# Nanobody design against cytidine deaminase

Target, cytidine deaminase: YMQQEVVLLVTRLGSPLFSGCNIENACYPLSVCAERTAIQKAISEGYKEFRAIAIASDLQDDFISPCGACRQVMREFGTDWAVYMTKLDGTYVVRTVRELLPESFGPEDLQK

Starting nanobody (both chains are numbered sequentially): EVQLVESGGGLVQAGGSLRLSCVASGITVSNRFLAWYRQPPGNERDWVATIFPDGTVYADSVKGRFTVSRDNAKNTLYLQMNSLEPEDTATYYCWDLSRNIWGQGTLVTVSS

Backbone model:
């Protein structure tokens, strides 16, 4: 039931690179996806601009897409950066954050 | 069976150059997220560079000195290392995101 996800988060300038994995919790709602783990690390180090994130899973015959909570977290930091969803064979689908979460609420909506 | 095999490591004097190879089998190197990491003696594994469909990104410590490329015909990922410094001494590993697999590593020793 638990997928092992590995992500690579690429900052706008390409360095540093951040990785993340799932952090599971016995209280399931407290589990943290690999995407949010990587983004939280980058933010805690002061990097708020991203170029791409790549998502891999070892249990999937199909592409893994981010859950809605992860899409909203990504949206906070821009709409035009790339999300690569990969399969074990190395094929991928790429979407922008905007494409994954259309008509989304974001920080600019708090500014008038 | 998927394997990554690094080669090309050795002893080199500071200021020198070395090219590492990572030969893949069971996967193709084209259009994948592939990375180089290094582990200095007695230290944790550090990210060096990543090649992905949108380009290549480098750690600040190697930017301008190291170049990643791939040769699809030979199914090989390369790391060209120029202007080597003693701090570059490490075992160098290639890594594939989608399969989350590592090579066995190749040792680079840079003497002053």
């Amino acid at each position: 039931y638990m997928q092992q996800e590995v992500v690579l988060l690429v900052t706008r300038l390409g360095s540093p690179l951040f990785s993340g994995c799932n952090i599971e919790n016995a209280c399931y709602p407290l589990s943290v996806c690999a995407e949010r783990t990587a983004i939280q690390k980058a933010i805690s180090e002061g990097y708020k601009e991203f170029r791409a994130i790549a998502i891999a899973s070892d249990l999937q015959d199909d592409f893994i897409s981010p859950c809605g909570a992860c899409r909203q977290v990504m949206r906070e930091f821009g709409t035009d950066w790339a999300v690569y969803m990969t399969k074990l064979d190395g094929t991928y689908v790429v979407r922008t954050v905007r494409e994954l979460l259309p008509e989304s609420f974001g920080p600019e909506d708090l500014q008038k | 069976e998927v394997q990554l095999v690094e080669s090309g490591g050795g002893l080199v004097q500071a200021g020198g150059s070395l090219r590492l190879s990572c030969v893949a089998s069971g996967i193709t190197v084209s259009n994948r997220f592939l990375a180089w990491y290094r582990q200095p003696p007695g230290n944790e594994r550090d990210w060096v560079a990543t090649i992905f469909p949108d380009g290549t990104v480098y750690a600040d410590s190697v930017k301008g000195r190291f170049t990643v490329s791939r040769d699809n015909a030979k199914n090989t990922l390369y790391l060209q290392m120029n202007s080597l410094e003693p701090e570059d001494t490490a075992t160098y590993y290639c890594w594939d995101l989608s399969r989350n697999i590592w090579g066995q590593g190749t040792l680079v020793t840079v003497s002053s």

Every structure and binding outcome described here is a computational prediction, not a measurement.

## CDR1 and CDR2 against the target's strands

Q: The starting design is the first baseline. Its Phe33 rests on target Ala54 and Tyr84, while Phe52 only grazes target Arg51, Ala52 and Tyr84. What does F33W/F52W do?

A: The predicted effect is positive, and this becomes the baseline. Trp33 additionally reaches target Leu8 and Val10, and Trp52 packs against the residues Phe52 grazed. The larger rings probably bury more nonpolar surface, though neither can be credited alone.

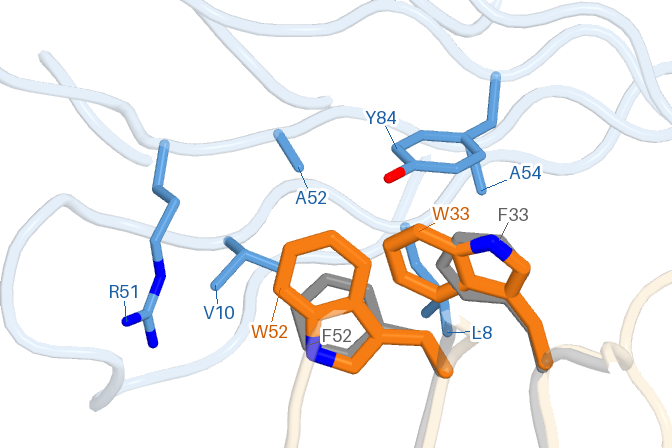
F33W/F52W near target Leu8, Val10, Arg51 and Tyr84, with old side chains gray, new ones orange and target residues blue. Each close-up shows one of several predicted models, with close polar atoms joined by dashes; only those that persist from model to model count as bonds in the text.

Q: In CDR2, Thr50 brushes target Leu8 and Leu17, and Trp52 lies against target Arg51, Ala52 and Tyr84. How does T50V/W52F fare?

A: Computed binding goes up, and both changes enter the baseline. Val50 packs against both leucines, which plausibly prefer its methyl to threonine's hydroxyl. Phe52 retains Arg51 and Tyr84, while binder Asp54 gains a salt bridge and backbone hydrogen bond with Arg51.

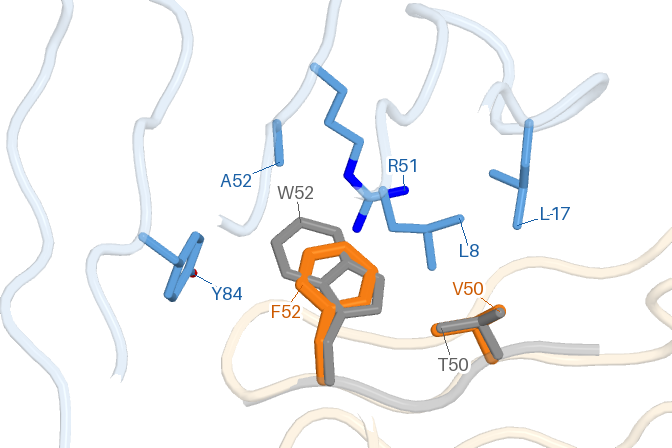
T50V/W52F beside target Leu8, Leu17, Arg51, Ala52 and Tyr84.

## Around target Arg51 and Thr86

Q: Binder Gly55 skims target Arg51, and Ser98 in CDR3 hydrogen-bonds to target Thr86. What follows from G55H/S98Y?

A: The predicted effect is strongly negative, so the baseline stays. The variant has no reliable placement on the target. Either ring might crowd a site that held a small residue, but there are no contacts to confirm this.

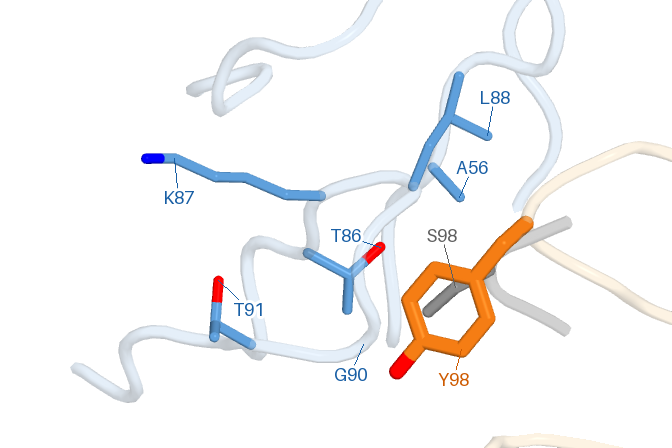
S98Y near target Ala56, Thr86, Lys87 and Leu88.

Q: Binder Phe52 sits against target Arg51 and Tyr84, and Tyr58 lightly touches target Gly14 and Ser15. What about F52L/Y58W?

A: The pair is expected to reduce affinity greatly and is dropped. Leu52 makes no lasting contact, Trp58 only grazes Ser15, and binder Asp54 loses its backbone hydrogen bond to Arg51. A flat ring at 52 may suit the arginine and tyrosine better than branched leucine does.

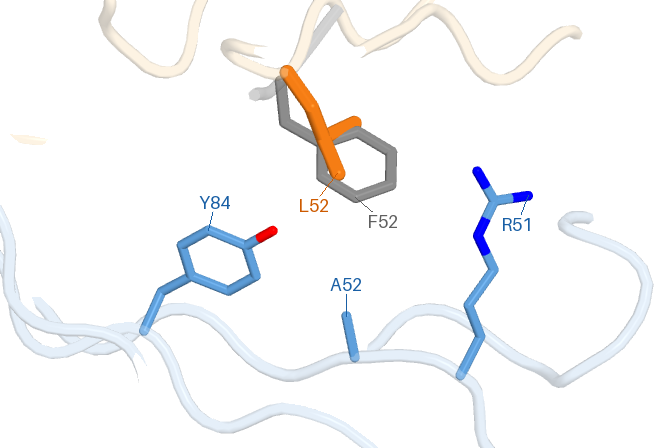
F52L beside target Arg51, Ala52 and Tyr84.

Q: Arg32 in CDR1 hydrogen-bonds to the backbone of target Asp89 and rests on Gly90, while binder Ser98 bonds to target Thr86. Where does R32Y/S98N lead?

A: Computed binding goes down, and neither change is kept. Tyr32 bonds to the Asp89 and Gly90 backbone, and Asn98 preserves the Thr86 bond, so local contacts do not explain the decline. Removing a positive charge near Asp89 may matter, as may a lost hydrogen bond between binder Asp60 and target Ser15.

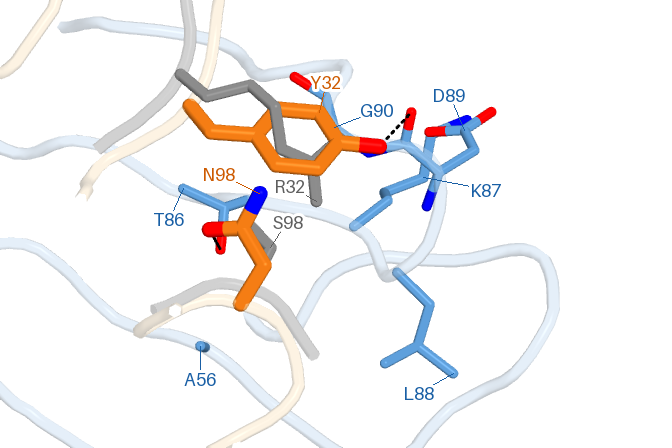
R32Y/S98N near target Thr86, Leu88, Asp89 and Gly90.

Q: Binder Asp54 holds target Arg51 through a salt bridge and a backbone hydrogen bond, and Ser98 bonds to target Thr86. What happens with D54F/S98K?

A: Computed binding goes down sharply, leaving the baseline in place. No dependable complex emerges. Phenylalanine cannot form a salt bridge, and lysine is much longer than serine, so either could be responsible.

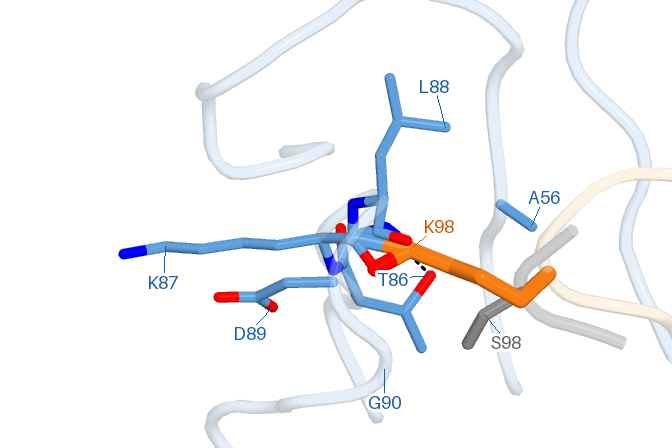
S98K near target Thr86, Lys87, Leu88 and Asp89.

Q: Binder Val50 contacts target Leu8 and Leu17, and Asp54 pairs with target Arg51. What is the effect of V50E/D54Y?

A: The predicted effect is heavily negative, and the pair is discarded. The binder's position is again uncertain. Placing a charge against leucines is probably costly, as is removing the charge that complements Arg51.

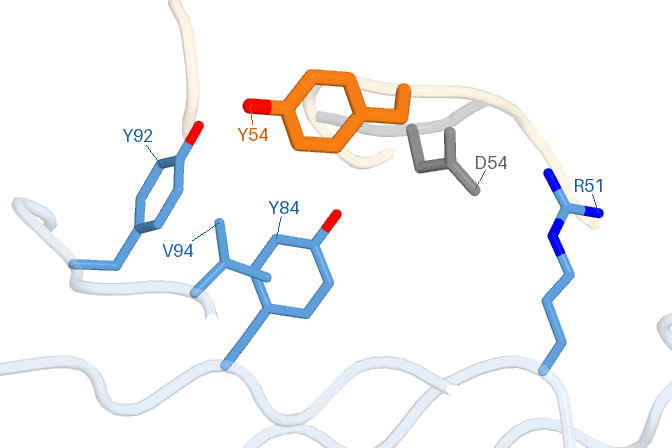
D54Y, overlaid on the baseline's pose, near target Arg51, Tyr84, Tyr92 and Val94.

## CDR3 and CDR1 across the strand surface

Q: Val29 in CDR1 has no regular target contact, while Leu97 in CDR3 touches target Leu8 and Ala54. How does V29I/L97F compare with the baseline?

A: It is expected to enhance affinity and becomes the new baseline. Phe97 spans two target strands, covering Val6, Val7, Leu8, Ala54, Ile55 and Ala56. The small alanines probably leave room for a ring. Ile29 still makes no steady contact, so Phe97 is the likelier cause, though it is not tested alone.

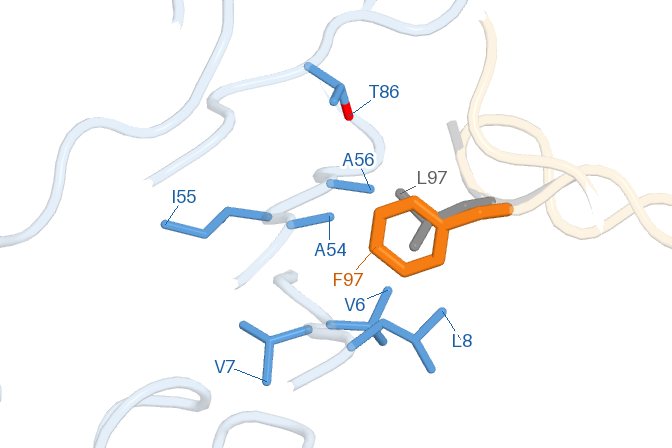
L97F among target Val6, Val7, Leu8, Ala54, Ile55 and Ala56.

Q: Binder Thr56 just reaches target Arg51, and Ser98 has its hydrogen bond to target Thr86. What does T56E/S98W bring?

A: A large negative effect is predicted, so the baseline stands. Glu56 forms no salt bridge with Arg51. Trp98 trades the hydrogen bond for packing on target Thr86, Gly90 and Tyr92, while binder Arg32 loses its hold on target residues 88 to 90. The bulky ring may be displacing it.

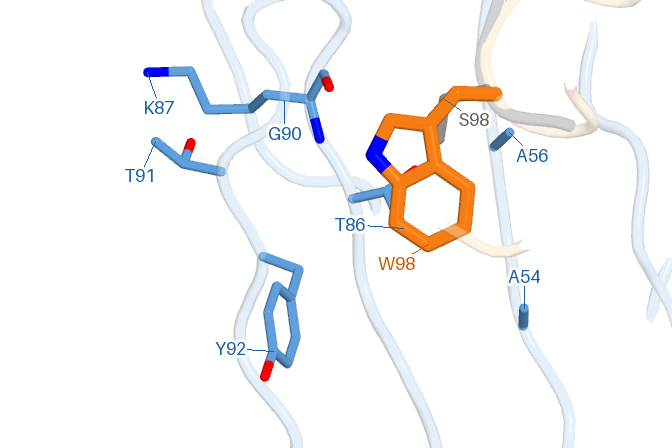
S98W near target Thr86, Gly90 and Tyr92.

Q: Ser30 in CDR1 makes no consistent contact, and binder Phe52 leans on target Arg51 and Tyr84. What results from S30E/F52W?

A: Computed binding is essentially unchanged, and the baseline is retained. Glu30 merely brushes target Gly90. Trp52 adds target Ala52, but binder Asp54 gives up Arg51 for a hydrogen bond to Tyr84. The gains and losses may cancel.

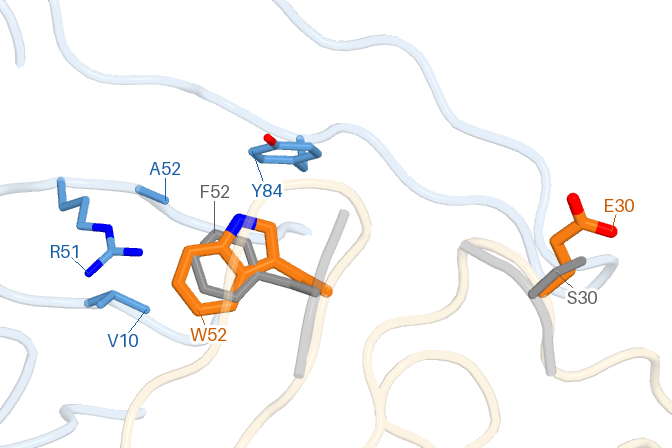
S30E/F52W with target Val10, Arg51, Ala52 and Tyr84.

Q: Binder Phe97 covers target residues 6 to 8 and 54 to 56, with Ser98 bonded to target Thr86. How does F97Y/S98R turn out?

A: It is expected to reduce affinity substantially and is not adopted. Tyr97 hydrogen-bonds to the backbone of both strands, and Arg98 adds packing, backbone bonds and a salt bridge with target Asp61. These contacts do not account for the result. Burying polar groups may cost more than the new bonds repay.

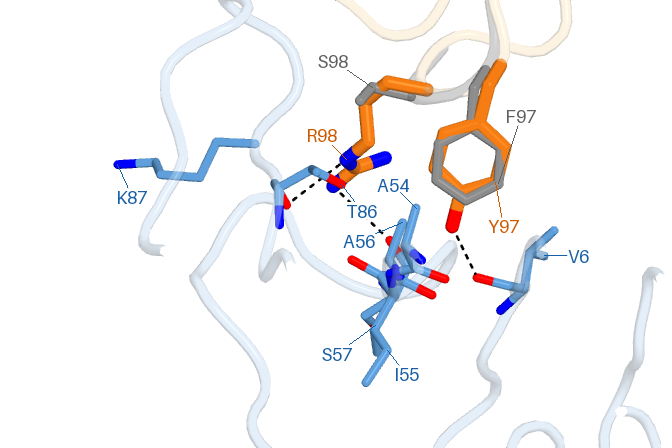
F97Y/S98R near target Val6, Ala54, Ala56, Ser57 and Thr86.

## CDR1 and the target loop around Asp89

Q: Binder Arg32 bonds to the backbone of target Leu88 and Asp89 and touches Gly90. Trp33 covers target Leu8, Val10, Ala52, Ala54 and Tyr84. What comes of R32L/W33F?

A: Computed binding goes down steeply, and the baseline holds. Leu32 keeps only Gly90, its side chain being unable to donate hydrogen bonds. Phe33 exchanges Leu8, Val10 and Ala52 for target Thr86 and Tyr92, and binder Asp54 releases target Arg51. Both polar anchoring and nonpolar coverage appear to suffer.

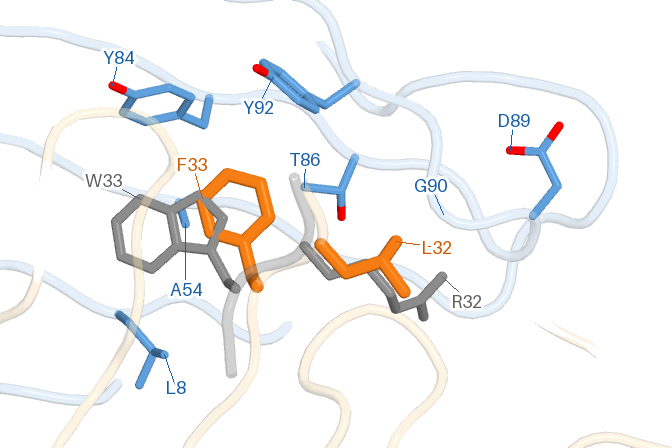
R32L/W33F near target Leu8, Ala54, Tyr84, Asp89 and Gly90.

Q: With binder Arg32 on that loop and Trp33 on those strands, what does R32Q/W33N do?

A: The predicted effect is severely negative, and both changes are set aside. No trustworthy binding arrangement is found. Small, polar asparagine is probably a poor cover for the nonpolar patch, and glutamine lacks arginine's reach and charge.

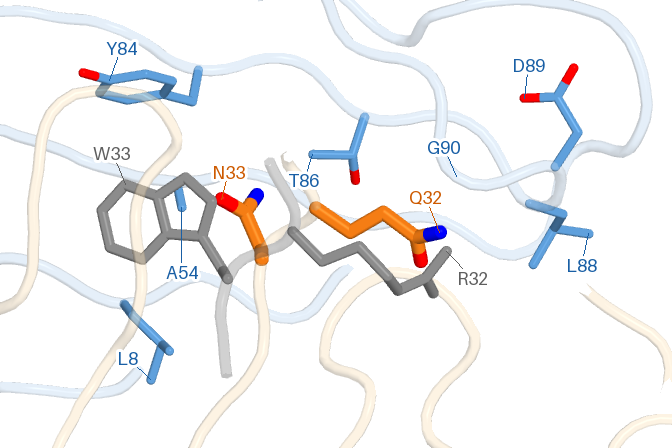
R32Q/W33N near target Leu8, Tyr84, Leu88 and Asp89.

Q: Binder Arg32 contacts target Leu88, Asp89 and Gly90, while Gly55 hardly meets target Arg51. How does R32Y/G55E perform?

A: It is expected to reduce affinity, so the baseline remains. Glu55 gains a salt bridge with Arg51, but Tyr32 leaves the loop for target Tyr92, and binder Trp33 shifts off Leu8, Val10 and Ala52. Both Tyr32 variants decline, suggesting that arginine suits this site better.

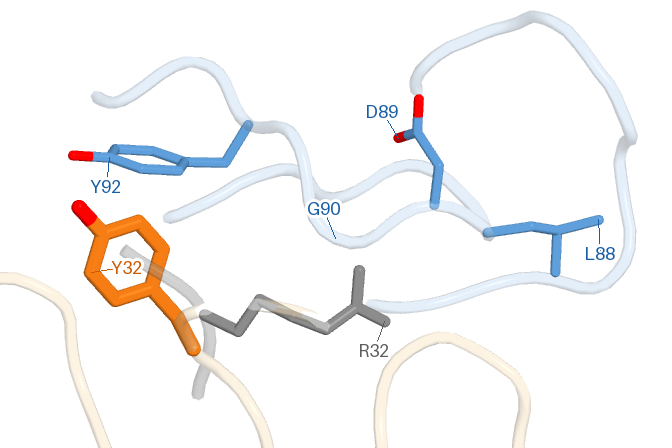
R32Y near target Leu88, Asp89, Gly90 and Tyr92.

## Contacts with target Leu8, Ser15 and Leu88

Q: Binder Tyr58 grazes target Gly14 and Ser15, and Trp95 in CDR3 rests on target Leu8. What happens with Y58A/W95E?

A: The predicted effect is negative, and the pair is not carried forward. Ala58 makes the same faint contacts, whereas Glu95 has no stable partner. Replacing a ring with a charge beside Leu8 is the more plausible cause.

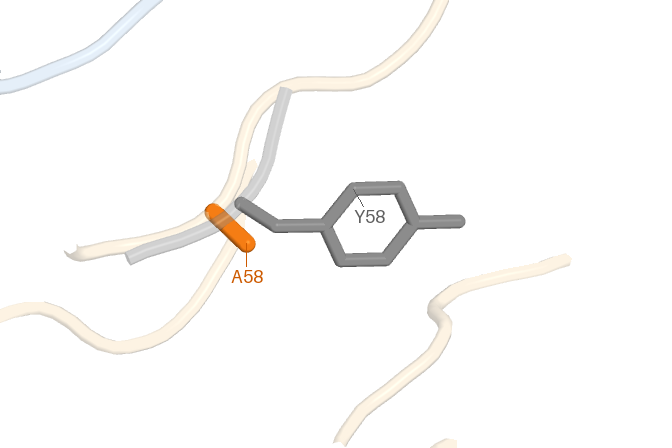
Y58A, with no target residue close enough to be drawn.

Q: Binder Ser98 bonds to target Thr86, while Arg99 lies against target Leu88 and bonds to its backbone. What is the outcome of S98N/R99W?

A: The predicted effect is roughly neutral, so the baseline is kept. Asn98 preserves the Thr86 bond and adds packing on target Lys87 and Leu88, and Trp99 reproduces both Arg99 contacts. Binder Asp54 loses target Arg51 and Arg32 loses its Asp89 bond, perhaps offsetting any gain.

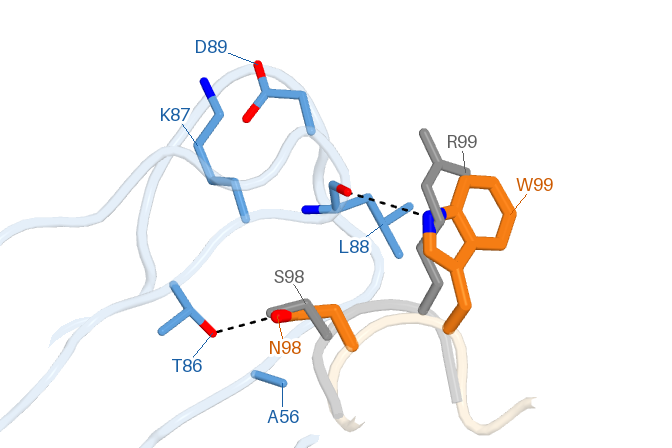
S98N/R99W beside target Thr86, Lys87, Leu88 and Asp89.

## What this target wants

The best design carries V29I/F33W/T50V/L97F. It is expected to enhance affinity greatly over the start, with moderate confidence in the modelled interface.

Its sequence: EVQLVESGGGLVQAGGSLRLSCVASGITISNRWLAWYRQPPGNERDWVAVIFPDGTVYADSVKGRFTVSRDNAKNTLYLQMNSLEPEDTATYYCWDFSRNIWGQGTLVTVSS

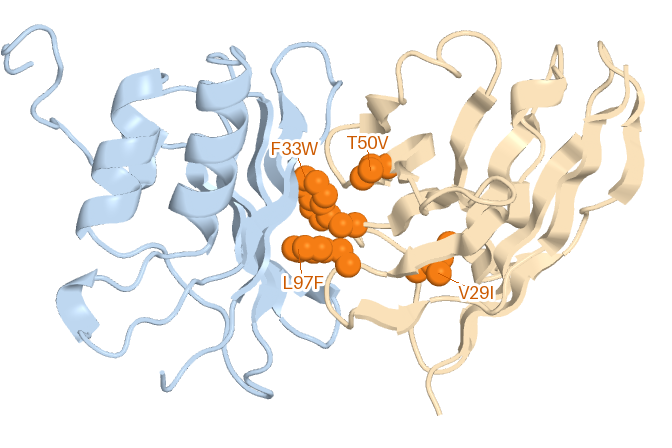
The whole complex, with the target pale blue, the binder pale orange and side chains that differ from the start as orange spheres.

The predictions favor nonpolar coverage of the target's strands: Trp33 over Leu8, Val10, Ala54 and Tyr84, Phe97 over residues 6 to 8 and 54 to 56, and Trp95 on Leu8. Binder position 50 suits a small hydrophobic residue beside target Leu17, and 52 suits either Phe or Trp against target Arg51 and Tyr84.

Around that core, they favor Arg32 on the target's Leu88 to Gly90 loop, a compact hydrogen-bonding residue at 98 facing target Thr86, and Asp54 near target Arg51, although that salt bridge is sometimes lost without a net penalty. Binder positions 30 and 99 appear more tolerant.

They disfavor polar or charged groups on the nonpolar core, long or bulky side chains at 98, aromatic rings at 54, and replacing Arg32. Because every trial pairs two changes, these preferences are inferences, and extra contacts alone do not ensure stronger predicted binding.